Shaping a nanobody to an acidic protein surface

A surface that mixes carboxylates with hydrophobic side chains sets a binder two tasks. It must cover the nonpolar patches, and it must offer polar partners to the acidic groups that it shields from water. The site considered here, on the strands and loops of a bacterial DUF5655 domain-containing protein, is such a surface, and the binder is a nanobody.

Target sequence: MKSETEQALNAFIEEWQDTSATNKKIFVHFKDYLNHKEGVLLDFIARPGLTYSLRGVHKAQKDKDLFVMVDVIEDATRWLSICFYGNMITDPEERGDFVPGGLLGEDAVCFDLEEQDDALVTYIETRLDEAWLNASSK

Starting nanobody sequence: QGQLVESGGGLVQPGGSLRLSCADAGDKSVPYRLAWYRQAPGKERELVARIFVRGKLEYADFVKGRFTISRDNAKSTLYLQMNSLKPEDTAMYYCARRVIGDIRKAYWGQGTRVTVSA

Computed backbone of the complex, before any changes:
Amino acid sequence: MKSETEQALNAFIEEWQDTSATNKKIFVHFKDYLNHKEGVLLDFIARPGLTYSLRGVHKAQKDKDLFVMVDVIEDATRWLSICFYGNMITDPEERGDFVPGGLLGEDAVCFDLEEQDDALVTYIETRLDEAWLNASSK
Amino acid sequence: QGQLVESGGGLVQPGGSLRLSCADAGDKSVPYRLAWYRQAPGKERELVARIFVRGKLEYADFVKGRFTISRDNAKSTLYLQMNSLKPEDTAMYYCARRVIGDIRKAYWGQGTRVTVSA
């Protein structure tokens, strides 16, 4: 991760108010989960007052700029939208929302995390593993 | 404000029915999902029902078949048909639109009050 990007990400995490601390913990969890995967680079795009976009990129990717987007949505309380390209994952329990054009103009499957849901977090981790393996192989 | 306007709330006896409406003048050229949320006094806002981008429906467990979410695209209106109402359903009800594209955004209505009491 580039130094400027790391500083922006850390600043965002530090300014996040305690009143949404559960979703903050989940965001930090996904950041760390991605950061532990081999070949992963994190990118971060802040749009203050709108969205804060954490992106997982695998160094082997040639066709796509990322394999997962973890967005924090500015709302009455912050919540997470986690999107994958639809052809990089399976969704066997149909927990995701299929969104035509929802990820950089391409079809996506997206998951919302609005509150603590350990089962959904674990489900999304499996999707992250799938997307990461897909990205690492070409 | 997102141009969302709820109506149809009111006072109803237990077991009664109400139909909530939400006029949604939002931009239909980008992907979005629609939902009803509710907030009872002293409680956090909670999802009641949602229509995903391609029309898949999701209901909170407490709905237990009593409510039906639907949409009339020609009228740009979201509905929540509420049957078999219980005192526990007393809350302010909000419609929401979540725009889903490269930049994600949420819009909320002002809410309509539902009171279920004998």
């Amino acid at each position: 991760m580039k130094s400027e990007t790391e500083q922006a990400l850390n600043a965002f995490i530090e300014e996040w108010q305690d009143t949404s601390a559960t979703n903050k913990k989940i965001f930090v969890h996904f950041k760390d989960y991605l950061n532990h995967k081999e070949g992963v680079l994190l990118d971060f795009i802040a749009r203050p007052g709108l969205t804060y976009s954490l992106r997982g990129v695998h160094k082997a990717q040639k066709d796509k700029d990322l394999f997962v987007m973890v967005d924090v949505i500015e709302d009455a309380t912050r919540w997470l939208s986690i999107c994958f390209y639809g052809n990089m994952i399976t969704d066997p329990e149909e927990r995701g929302d299929f969104v035509p054009g929802g990820l950089l103009g391409e079809d996506a499957v997206c998951f919302d995390l609005e509150e603590q849901d350990d089962a959904l977090v674990t489900y999304i981790e499996t999707r992250l593993d799938e997307a990461w393996l897909n990205a690492s192989s070409k | 404000q997102g141009q969302l306007v709820e109506s149809g709330g009111g006072l109803v006896q237990p077991g009664g029915s109400l139909r909530l409406s939400c006029a949604d003048a939002g931009d239909k050229s980008v992907p979005y999902r629609l939902a009803w949320y509710r907030q009872a006094p002293g409680k956090e806002r909670e999802l009641v029902a949602r229509i995903f981008v391609r029309g898949k429906l999701e209901y909170a467990d407490f709905v237990k078949g009593r409510f039906t979410i639907s949409r009339d695209n020609a009228k740009s209106t979201l509905y929540l048909q509420m049957n078999s109402l219980k005192p526990e359903d007393t809350a302010m009800y909000y419609c929401a639109r979540r725009v889903i594209g490269d930049i994600r955004k949420a819009y909320w209505g002002q809410g309509t009050r539902v009171t279920v009491s004998a």

All structures and changes in binding described here are predictions, not measurements. Residues are numbered sequentially along each chain, without an antibody numbering scheme. Every mutation is in the nanobody, and each variant is built on and compared with the current lead, initially the starting design.

1. The first variant changes R to K at position 54 in CDR2 and I to L at position 103 in CDR3. R54 rests against target F98 and P100, and I103 against target R47. Predicted binding is greatly reduced, and the starting design is kept. The model finds no reliable binding arrangement, so the contacts cannot explain why such conservative mutations cost so much.

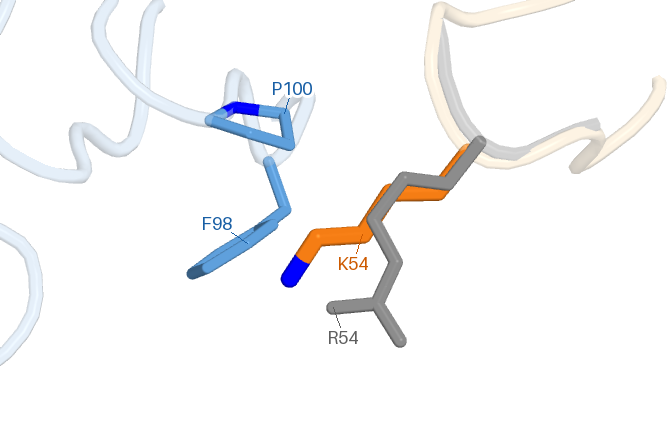
R to K at position 54, overlaid on the earlier pose, with the old side chain in gray, the new in orange and target F98 and P100 in blue. Throughout, dashed lines are the polar contacts of just the one model drawn; a bond that most other predictions lack is treated as absent in the text.

2. R to P at position 104 replaces a CDR3 arginine that lies against target D71 and I73, forms a salt bridge with D71, and hydrogen bonds to target S81 and the G102 backbone. Predicted affinity increases, and this variant becomes the current lead. The proline sits against target T51 and I73. It may stiffen the loop, and the arginine's polar bonds may not have repaid the cost of immobilizing and desolvating it.

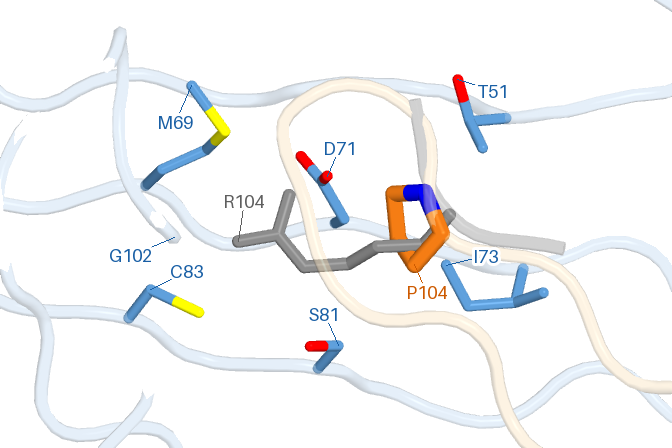
R to P at position 104, near target T51, D71, I73, S81 and G102.

3. R to S at position 33 in CDR1 is paired with R to Q at position 54. R33 forms salt bridges with target D97 and D112, while R54 now contacts target F98. The pair is predicted to improve binding, and both are carried forward. S33 only grazes target D97, and Q54 lies against target F98 and P100. Binder I100 gains contact with target C110, while binder D102 touches target L103 and forms a backbone hydrogen bond with target G102. Removing bulk may let CDR3 settle closer, though neither mutation can be credited alone.

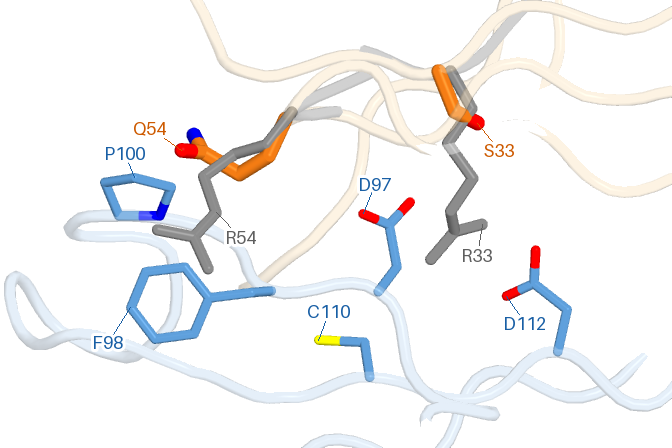
R to S at position 33 and R to Q at position 54, with target D97, F98, P100, C110 and D112.

4. I to Y at position 100 alters a CDR3 residue that touches target V99 and C110. Predicted binding is improved, making this the current lead. Y100 keeps both contacts and also reaches target D97, to which it hydrogen bonds. Tyrosine probably suits this spot by offering a ring to the nonpolar patch and a hydroxyl to the adjacent acid. The gain comes despite binder R98 losing its salt bridge to target E114 and binder D102 its backbone hydrogen bond.

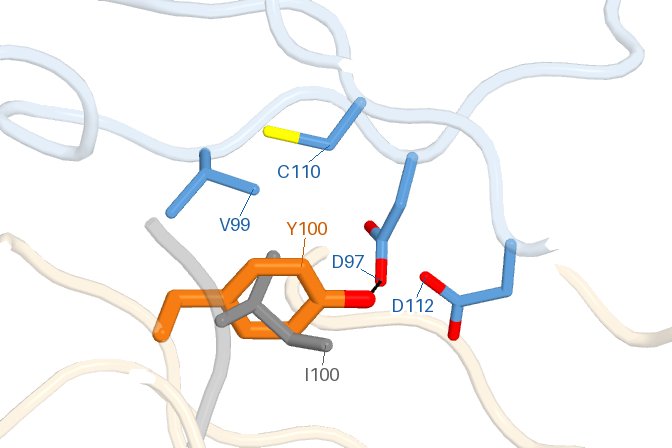
I to Y at position 100, among target D97, V99, C110 and D112.

5. This variant combines V to I at position 53 with G to N at position 101. V53 contacts target D97 and V99 and makes a backbone hydrogen bond to D97, while G101 just brushes target G102. By the model, the variant is far less likely to bind, and it is set aside. No dependable complex emerges. Either larger side chain could crowd the interface, or CDR3 may need glycine's backbone freedom.

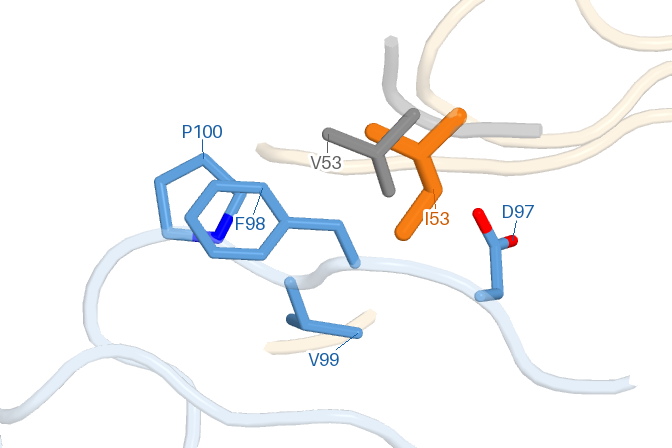
V to I at position 53, beside target D97, F98, V99 and P100.

6. F to G at position 52 removes a CDR2 ring that lies against target D97. Predicted affinity decreases, so F52 stays. Glycine scarcely reaches that aspartate, and nearby salt bridges rearrange, with binder R50 switching from target E114 to D97. The ring likely provides packing that these shifts cannot replace.

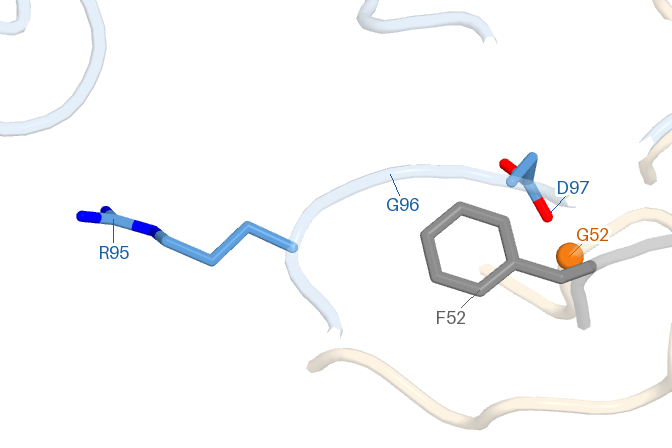
F to G at position 52, with target R95, G96 and D97.

7. K to G at position 56 removes a lysine that touches target E94 and hydrogen bonds to the backbone of target E94 and G96. Predicted binding is essentially unchanged, and the current lead is retained. G56 has no lasting target contact, while binder F52 picks up target G96. The lysine's bonds may be worth little more than the bonds to water they replace.

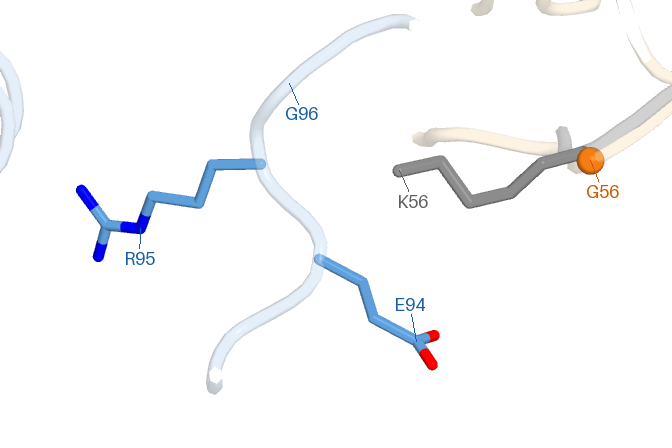
K to G at position 56, with target E94, R95 and G96.

8. Y to H at position 100 accompanies I to T at position 103. Y100 spans target D97, V99 and C110, and I103 leans on target R47. The combination is expected to reduce affinity and is not kept. H100 holds only target V99, and T103 makes no persistent contact. Both smaller, more polar side chains give up packing, so either could be responsible.

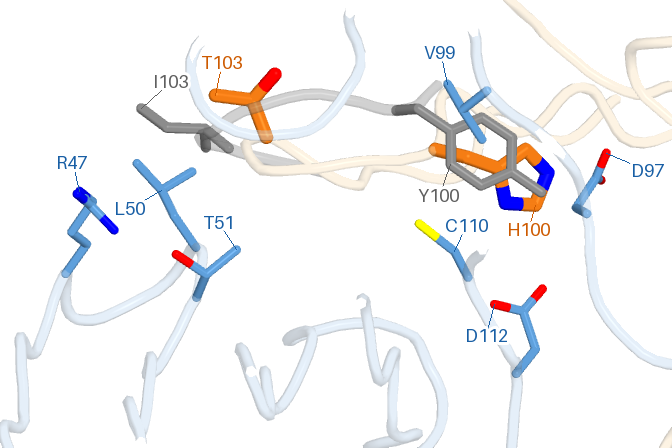
Y to H at position 100 and I to T at position 103, with target R47, D97, V99 and C110.

9. R to I at position 98 replaces a CDR3 arginine that lies against target W79, hydrogen bonds to target S81 and pairs with target D112. Predicted affinity decreases sharply, and R98 is retained. The model cannot place this variant with confidence. A short, branched hydrocarbon presumably lacks both the reach and the charge that this spot calls for.

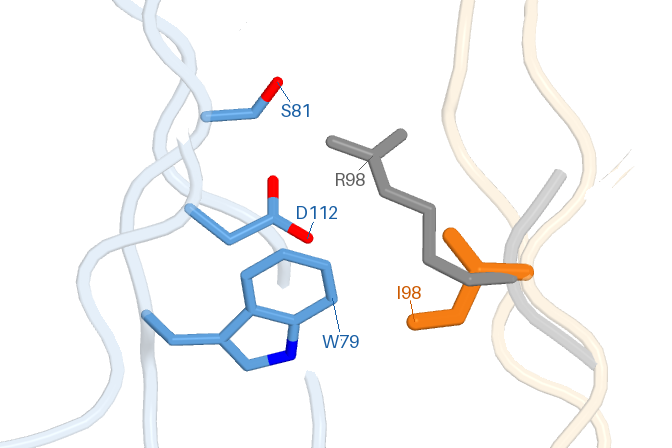
R to I at position 98, overlaid on the earlier pose, with target W79, S81 and D112.

10. V to I at position 53 is now combined with Y to H at position 100. Both original residues contact target D97 and V99, and Y100 also reaches target C110. Predicted binding is reduced, and the current lead stands. Both new residues touch target D97 but lose V99, and H100 also lacks tyrosine's hydrogen bond and C110 contact. Poorer coverage of the nonpolar patch is a plausible cause.

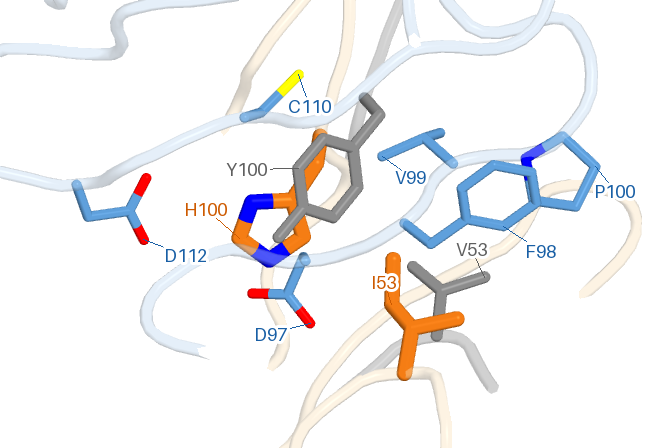
V to I at position 53 and Y to H at position 100, with target D97, V99 and C110.

11. F to H at position 52 exchanges the phenyl ring beside target D97 for a polar one. This is predicted to impair binding and is not adopted. H52 keeps the contact and even adds a hydrogen bond to the aspartate, but binder Q54, K56 and R98 lose interactions with target P100, G96 and S81, respectively. Together with the glycine variant, this suggests a preference for a large nonpolar ring.

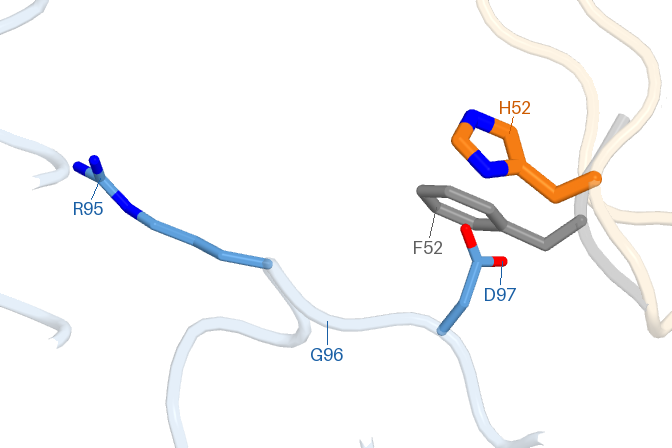
F to H at position 52, near target R95, G96 and D97.

12. R to M at position 50 comes with Y to D at position 100. R50 forms a salt bridge with target E114, while Y100 bonds to target D97 and covers V99 and C110. The variant is much less likely to bind, by the model, and is dropped. It yields no trustworthy pose. Removing a positive charge and adding a negative one probably both disfavor this acidic surface, although their effects are not separated.

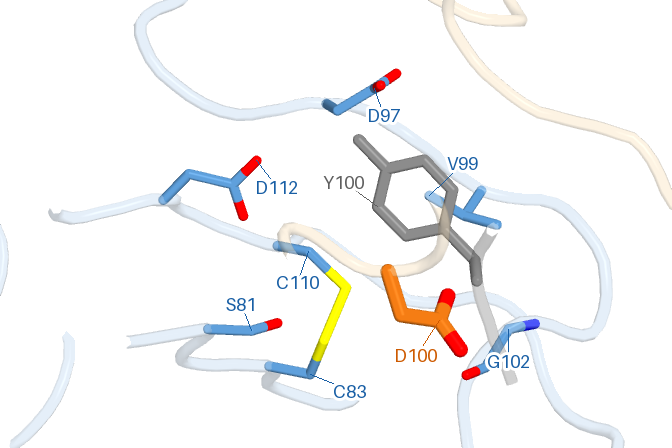
Y to D at position 100, overlaid on the earlier pose, with target D97, V99, C110 and D112.

13. V to M at position 53 lengthens a side chain nestled against target D97 and V99. Predicted affinity decreases, so valine remains. M53 preserves the backbone hydrogen bond, but its packing moves to target V99 and P100. Compact valine seems to fit better, consistent with both isoleucine-containing variants.

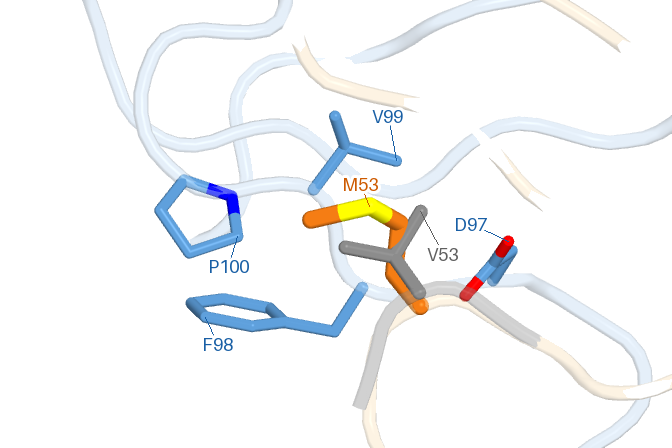
V to M at position 53, beside target D97, F98, V99 and P100.

14. P to V at position 31 changes a CDR1 residue touching target V99. Predicted binding stays about the same, and the current lead keeps proline. V31 makes the same contact, suggesting that either small nonpolar side chain serves.

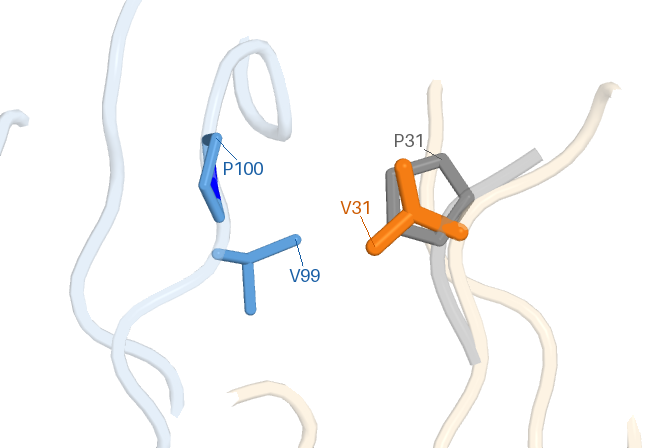
P to V at position 31, with target V99 and P100.

15. F to H at position 52 is joined by R to F at position 98. F52 contacts target D97, and R98 engages target W79, S81 and D112. The pair is expected to reduce affinity severely, and neither mutation is kept. No convincing complex is obtained. Since H52 alone is less damaging, losing R98 likely adds much of the penalty, as phenylalanine cannot supply its polar bonds.

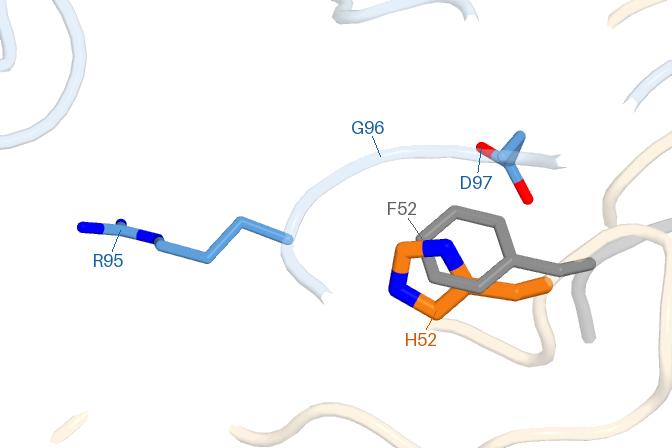
F to H at position 52, shown with target R95, G96 and D97.

16. G to Q at position 101 adds a side chain where the binder only skims target G102. Predicted binding is strongly reduced, and glycine stays. Q101 finds no stable partner, while binder Y100 and R98 lose their hydrogen bonds to target D97 and S81. Glycine may permit the loop shape that positions these neighbors, which would also fit the asparagine-containing variant.

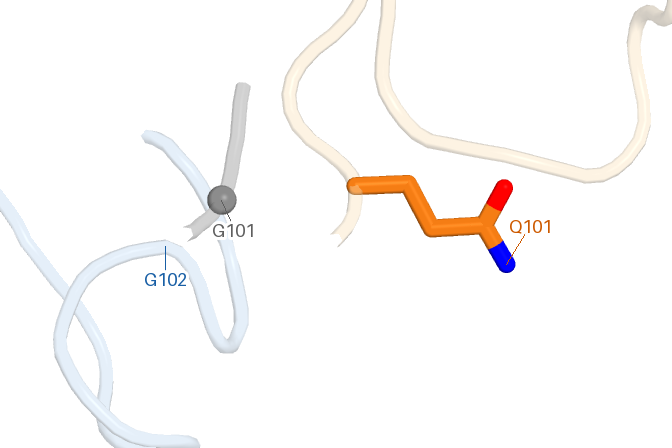
G to Q at position 101, next to target G102.

The best design overall is variant 4, which carries S33, Q54, Y100 and P104. Its predicted binding is greatly improved over the start, and its interface is modelled with confidence.

Final nanobody sequence: QGQLVESGGGLVQPGGSLRLSCADAGDKSVPYSLAWYRQAPGKERELVARIFVQGKLEYADFVKGRFTISRDNAKSTLYLQMNSLKPEDTAMYYCARRVYGDIPKAYWGQGTRVTVSA

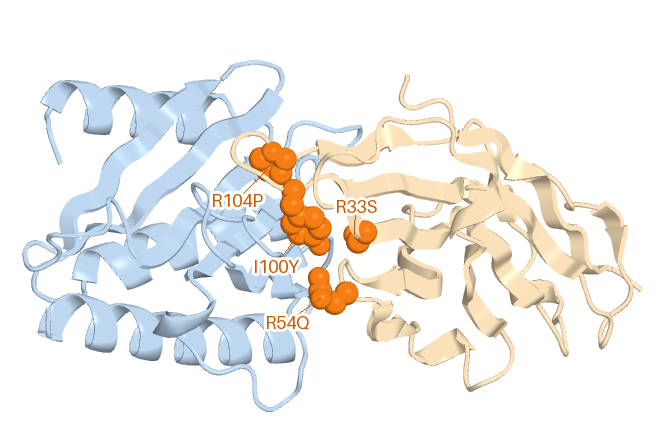
The final complex, with the target in pale blue, the binder in pale orange and side chains that differ from the start as orange spheres.

Against this target, the predictions favor a CDR3 with arginine at 98 to engage target W79, S81 and D112, and tyrosine at 100 to span target D97, V99 and C110. They also favor glycine at 101, and proline at 104 against target T51, D71 and I73. In CDR2, they prefer a nonpolar ring at 52 and compact valine at 53. Binder S33, R50, Q54 and I103 are supported only by paired mutations, while positions 31 and 56 tolerate the substitutions tried. Framework Y37 and W108 hydrogen bond to target E114 and D75, but their importance is untested.

The predictions argue against hydrophobic replacements at 98, larger side chains at 53 or 101 and, less certainly, histidine or aspartate at 100. They also give no support to keeping positive charge simply because the site is acidic: the best design sheds three arginines while retaining those at 50 and 98, which pair with target E114 and D112.